The target is 50S ribosomal protein L25 from Buchnera aphidicola.

Target sequence: MIIIYGEERIHTGKSASRRLRKNNNQIPSIIYGPKKPILHISLDHNTVFHLQQNNNFNNCLLTIKIAHKSYVVSVHAVQRHCFKKKILHIDFLYQ

Starting nanobody, numbered sequentially along the chain: QVQLQESGGGLVQAGGSLRLSCTYSGQTSSIEAVGWFRQAPGKERETVATIMFDDGVTQYADAVKGRFTISRDNAKDTVYLEMNSLKPEDTAVYYCASVTRLSRYGESYNWGQGTQVTVSS

The two are predicted to dock like this:
Amino acid sequence: MIIIYGEERIHTGKSASRRLRKNNNQIPSIIYGPKKPILHISLDHNTVFHLQQNNNFNNCLLTIKIAHKSYVVSVHAVQRHCFKKKILHIDFLYQ
Amino acid sequence: QVQLQESGGGLVQAGGSLRLSCTYSGQTSSIEAVGWFRQAPGKERETVATIMFDDGVTQYADAVKGRFTISRDNAKDTVYLEMNSLKPEDTAVYYCASVTRLSRYGESYNWGQGTQVTVSS
Repeated sequence: MIIIYGEERIHTGKSASRRLRKNNNQIPSIIYGPKKPILHISLDHNTVFHLQQNNNFNNCLLTIKIAHKSYVVSVHAVQRHCFKKKILHIDFLYQ
Repeated sequence: QVQLQESGGGLVQAGGSLRLSCTYSGQTSSIEAVGWFRQAPGKERETVATIMFDDGVTQYADAVKGRFTISRDNAKDTVYLEMNSLKPEDTAVYYCASVTRLSRYGESYNWGQGTQVTVSS
């Protein structure tokens, strides 16, 4: 069982995403899938990086908790920095 | 701390049904989720089903989807695993565990003692 705590984003443009990564050490992410709304979220970078190193993060079902709501998801895509050990963006699919 | 006690295990014939109970006590307001896990002889412990306490969202392992149902009765401080259409492959020790949030980086698990389920052909 993997539970990741995140926050819903209100501002989702390029400059907001850069601020999240730089100032708050967060990963801008999205959850999408058929017949469900796109949800824009932020996740803690260190939390996700640690899970990825110690777990089969990319190949298992995850629960993302936003406030009191839970979203069962799988990893669809991960965007990484070319030179740094840094995750830039994650796409999740609703399950 | 959270304490958990499983009950309801036993011997059942293939195709039969069984209902497991997990009663939790102690500092229960901190529980984020409860899960059922199982370990067959010579195998690793695996997740069977989970339920989130805030919104009731459930997850199931592929091997049990459509046959098992996890549910919660808040009045009795109990989580159930209703197991239907049981197969010999479901034979294992079944554990319940609670998950509490320690920090943004980790979770704490509290485990029950386990209950044996044996499915005969």

All structures and effects on binding here are computed predictions, not measurements.

Round 1 tries V99H in the binder's CDR3, where valine rests against target M1. This variant is predicted to bind more loosely than the starting design. No reliable pose emerges, but a larger, more polar ring may fit poorly beside methionine.

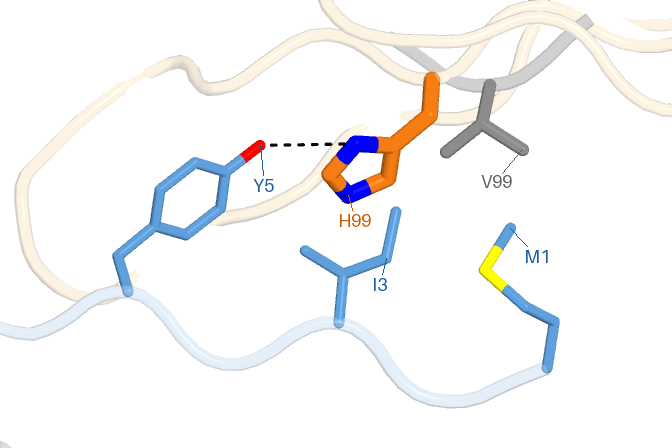
V99H near target M1, I3 and Y5, with the old side chain gray, the new one orange and target residues blue. The close-ups each come from a single predicted structure, whose polar contacts are dashed; the text goes by what most predictions agree on, which may be fewer bonds.

Round 2 makes D55E in CDR2. The aspartate lies against target K69 and S70, hydrogen bonding to both the backbone and side chain of S70. With the parent as baseline, predicted affinity drops sharply. The placement is uncertain, but since the charge is preserved, the extra length probably spoils the hydrogen-bond geometry.

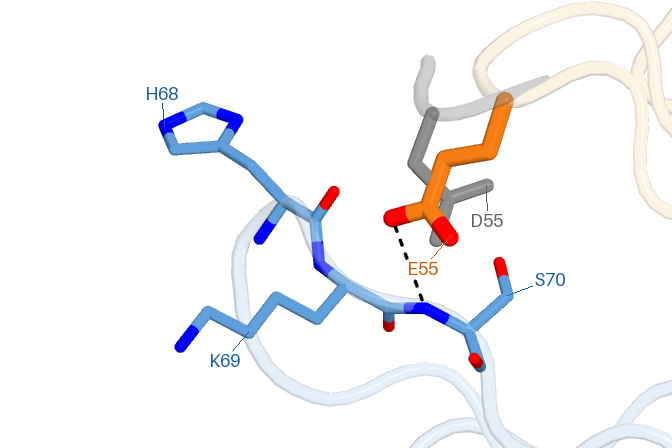
D55E near target H68, K69 and S70.

Round 3 tests D55G, removing that same S70-bonding side chain. The takeaway is that modelled binding deteriorates badly. There is no trustworthy pose, though glycine has no side chain to bond with and may also loosen the loop.

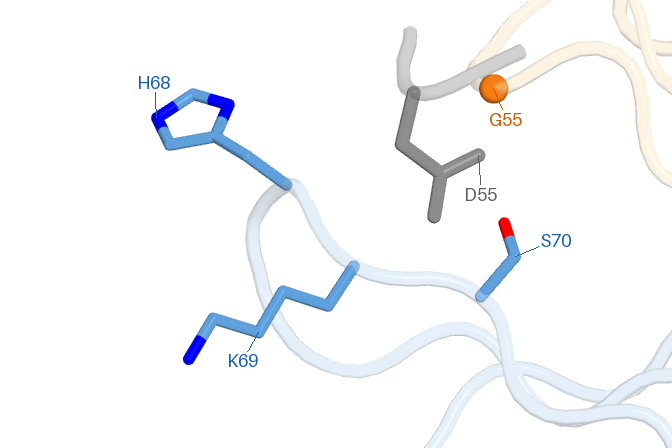
D55G alongside target H68, K69 and S70.

Round 4 brings T50D to CDR2, where threonine touches target M1. Predicted affinity is much lower than the parent's. The complex cannot be modelled with confidence; burying a charge against a greasy side chain is a plausible cost.

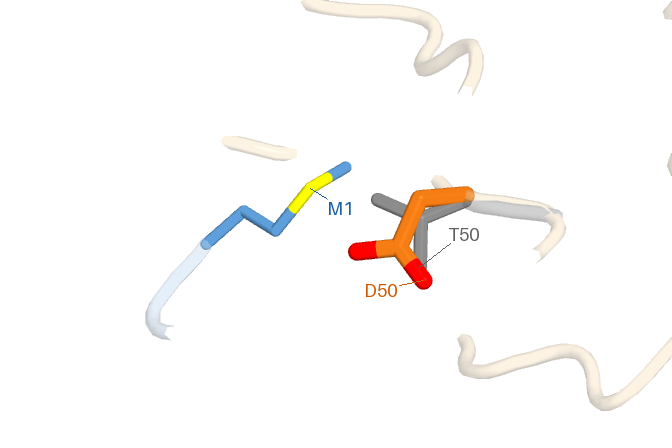
T50D near target M1, with the variant overlaid on the parent's pose.

Round 5 is E32Y, replacing a CDR1 glutamate that forms a salt bridge with target K65. The tyrosine version is expected to bind far more loosely. Its pose is unresolved, so lost charge pairing and added bulk are both suspects.

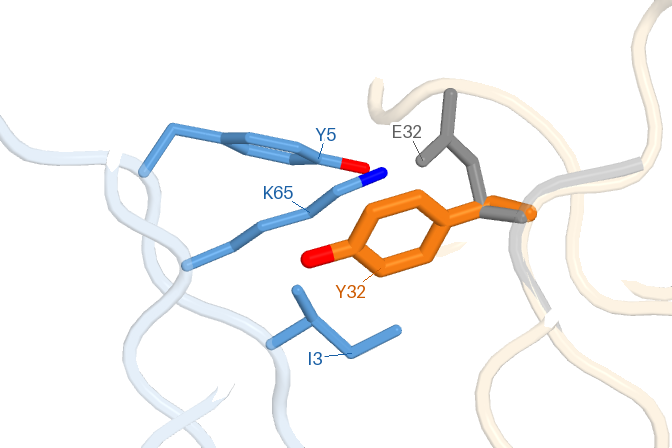
E32Y near target I3, Y5 and K65, overlaid on the parent's pose.

Round 6 tries E107N in CDR3, where glutamate only grazes target M1 and I3. This binder is predicted to hold the target much more tightly and becomes the parent. N107 hydrogen bonds to the target's I3 backbone and to Y5, and also leans on Y5. Elsewhere, binder E32 gains contact with target Y5, binder V99 reaches target I3, and binder Y105 hydrogen bonds to target Q26. A short, neutral amide, able to both donate and accept hydrogen bonds, seems to suit this strand better than a long acid.

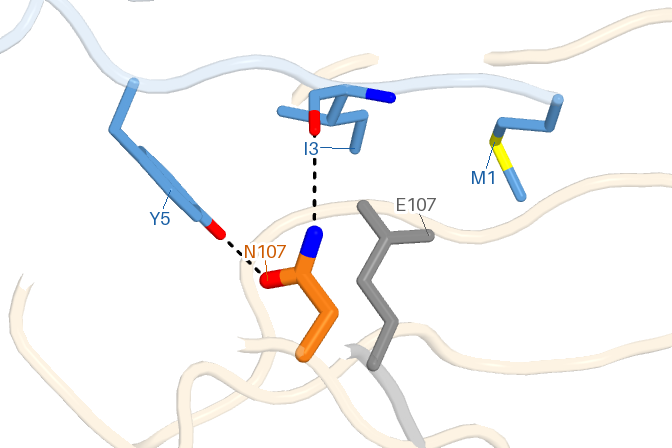
E107N beside target M1, I3 and Y5.

Round 7 makes V99K, at a valine now touching both target M1 and I3. Against the new parent, computed affinity falls steeply. No dependable pose results, but a long, charged side chain is a likely mismatch for two hydrophobic neighbors.

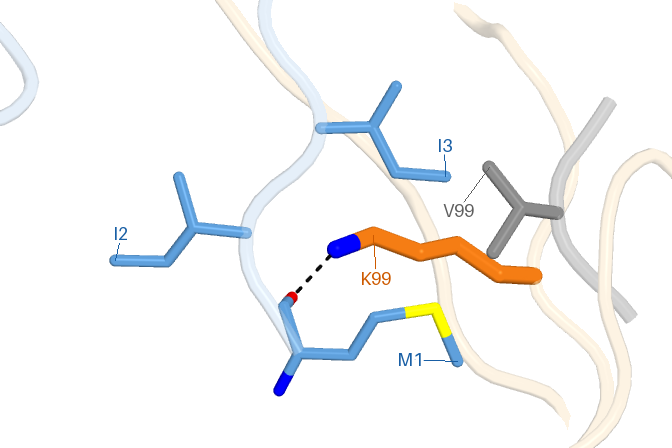
V99K near target M1, I2 and I3.

Round 8 tests Y109E in CDR3, where tyrosine hydrogen bonds to the backbone of target M1. Here predicted binding improves, so E109 joins N107 in the parent. The glutamate only brushes M1, and binder T47 also loses a hydrogen bond to that backbone. These contacts don't explain the gain.

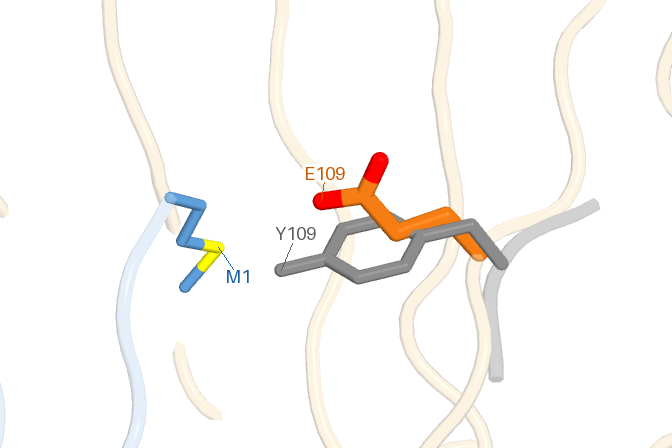
Y109E next to target M1.

Round 9 applies N107E, restoring glutamate where asparagine packs against target Y5 and hydrogen bonds to it. Modelled affinity is far below the parent's. E107 merely skims target M1, and other contacts go too: binder E32's packing against target K65, binder A33's against target M1, and binder Y105's bond to target Q26. This mirrors round 6 and suggests that N107 helps seat the wider interface.

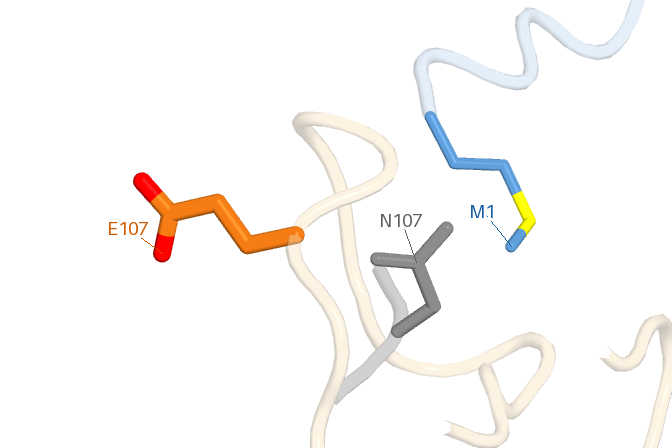
N107E near target M1, with the parent overlaid on the variant's pose.

Round 10 is R104K, at a CDR3 arginine that pairs with target E7. The variant is expected to bind about as tightly as the parent, which stays. Lysine keeps the salt bridge, so arginine's particular shape appears unnecessary.

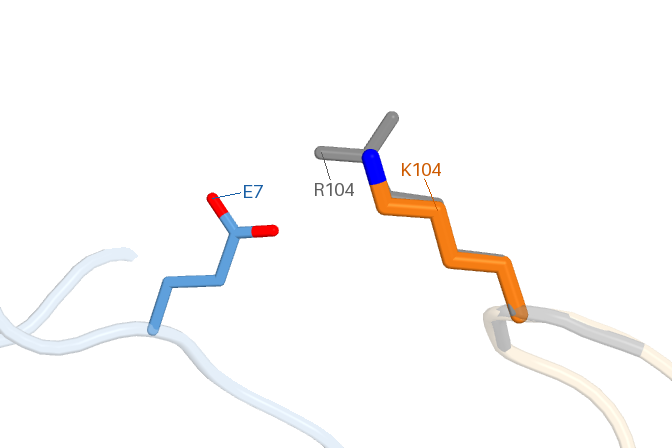
R104K beside target E7.

Round 11 tries R101Q in CDR3, where arginine lies against target Y5. The variant is predicted to bind more loosely. Glutamine still touches Y5, but binder E32 stops packing against target K65. Arginine may be the better partner for an aromatic ring, or may help position the neighboring acid.

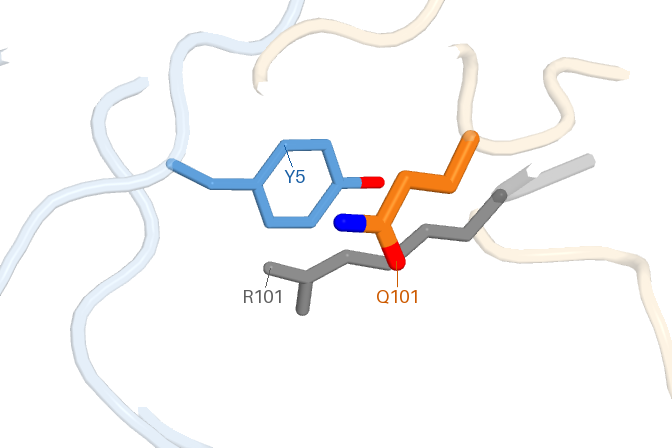
R101Q beside target Y5.

Round 12 makes D54E in CDR2. The aspartate packs against target K65 and H68, with a salt bridge to the former and a hydrogen bond to the latter. Computed affinity stays near baseline, and D54 is retained. Glutamate preserves all these interactions, although binder Q59 loses touch with target V72 and binder R101 comes near the like-charged target K65. Unlike position 55, this site apparently has room for a longer acid.

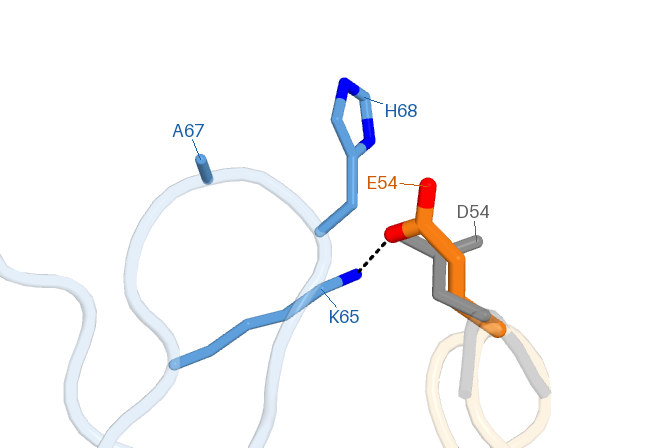
D54E near target K65, A67 and H68.

Round 13 tests G106Q, at a CDR3 glycine that hardly reaches target Y5. Predicted binding holds steady, leaving the parent unchanged. Glutamine makes equally little contact, so the added side chain probably has little to engage.

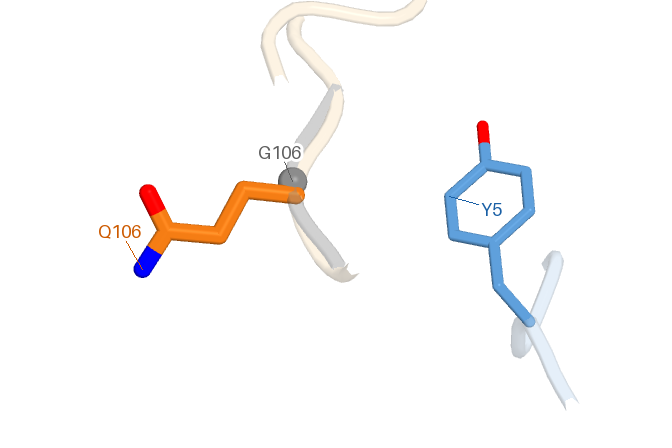
G106Q near target Y5.

Round 14 brings R104T to the arginine paired with target E7. Expected affinity is similar to the parent's, and R104 remains. Threonine gives up the salt bridge and only grazes target Y5. Taken with the lysine result, this suggests the charge pair contributes little, perhaps because water competes for it.

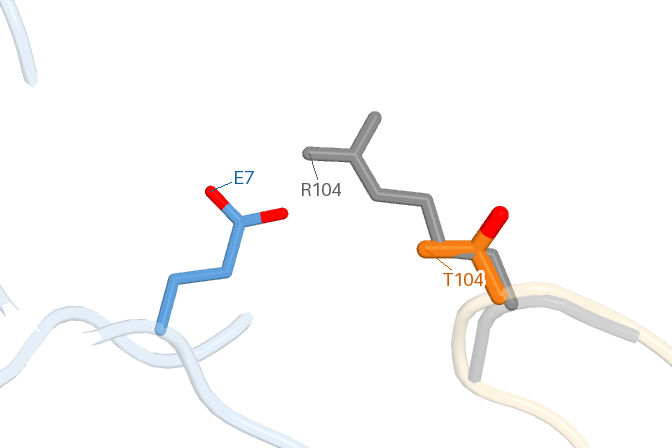
R104T near target E7.

Round 15 is D55S, again at the aspartate that contacts target K69 and bonds to S70. The serine version is predicted to bind much more loosely. S55 makes only glancing contact with target H68 and S70, binder D54 stops packing against target K65 and H68, and binder R101 approaches the like charge of K65. With glutamate and glycine also faring badly, aspartate's exact reach and carboxylate seem to anchor this loop.

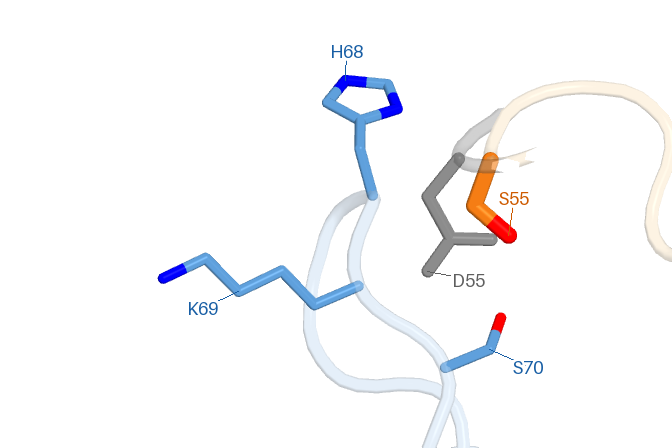
D55S near target H68, K69 and S70.

Round 16 tries V99Q, where valine sits against target M1 and I3. Modelled affinity is lower than the parent's. Glutamine keeps the I3 contact and hydrogen bonds to the M1 backbone, but no longer packs against M1, and binder E32 loses its packing against target K65. The new bond evidently does not repay the lost hydrophobic fit.

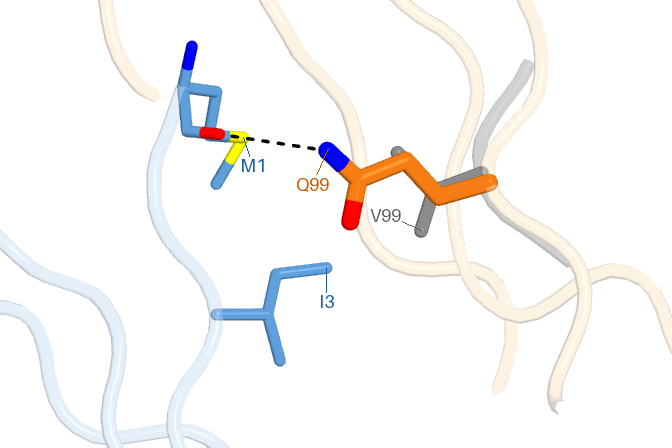
V99Q beside target M1 and I3.

Round 17 makes G106S, at the glycine on the fringe of target Y5. Computed affinity stays at baseline, so the parent is kept. Serine scarcely touches Y5, and binder R101 sits near target K65 without apparent cost. As with glutamine, the position looks peripheral.

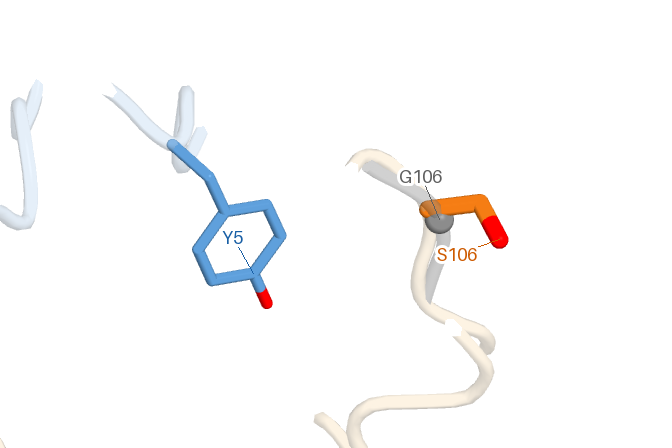
G106S near target Y5.

Round 18 tests V99I, adding one carbon to the valine that contacts target M1 and I3. Predicted binding holds steady, and V99 stays. Isoleucine keeps both contacts, while binder R101 again lies close to target K65. Set beside histidine, lysine and glutamine, this points to a preference for a branched hydrophobic side chain.

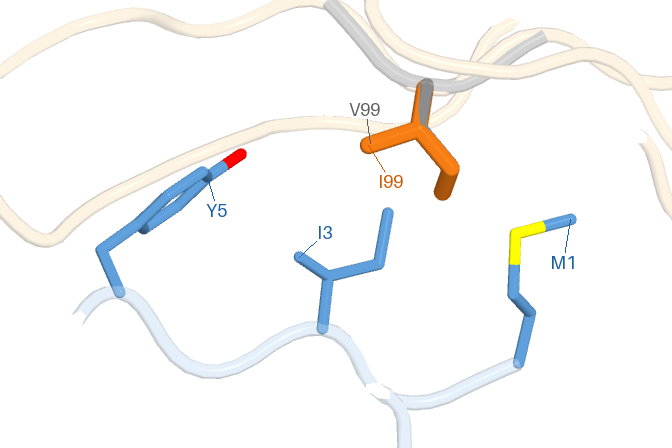
V99I near target M1, I3 and Y5.

The best design overall carries E107N and Y109E. It has a confidently modelled interface and is predicted to bind far better than the start.

Final sequence: QVQLQESGGGLVQAGGSLRLSCTYSGQTSSIEAVGWFRQAPGKERETVATIMFDDGVTQYADAVKGRFTISRDNAKDTVYLEMNSLKPEDTAVYYCASVTRLSRYGNSENWGQGTQVTVSS

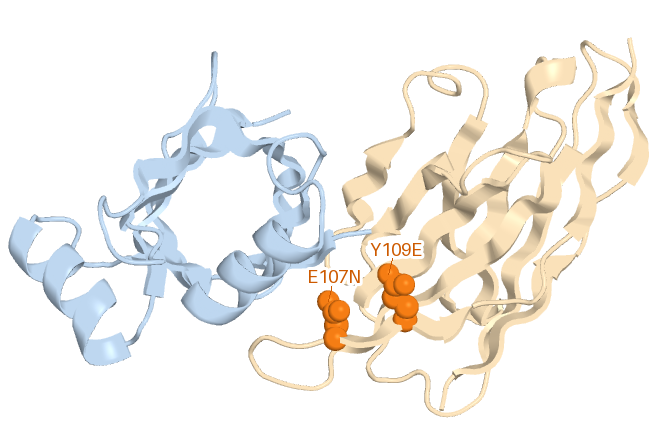
The final complex, with the target pale blue, the binder pale orange and the replaced side chains as orange spheres.

The predictions favor a binder that covers two parts of this target. Along the target's N-terminal M1, I3 and Y5, they favor valine or isoleucine at binder position 99, threonine over aspartate at 50, arginine over glutamine at 101, and especially asparagine over glutamate at 107. Glutamate is preferred to tyrosine at 109, for reasons the contacts leave open.

Around target K65 through S70, they favor acids on the binder: E32 facing K65, either aspartate or glutamate at 54 for K65 and H68, and specifically aspartate at 55 for S70. Binder positions 104 and 106 tolerate the replacements tried, without gaining from them. The changes to avoid, by these predictions, are polar or charged side chains at 99, an acid at 50 or 107, tyrosine at 32, and lengthening or trimming D55.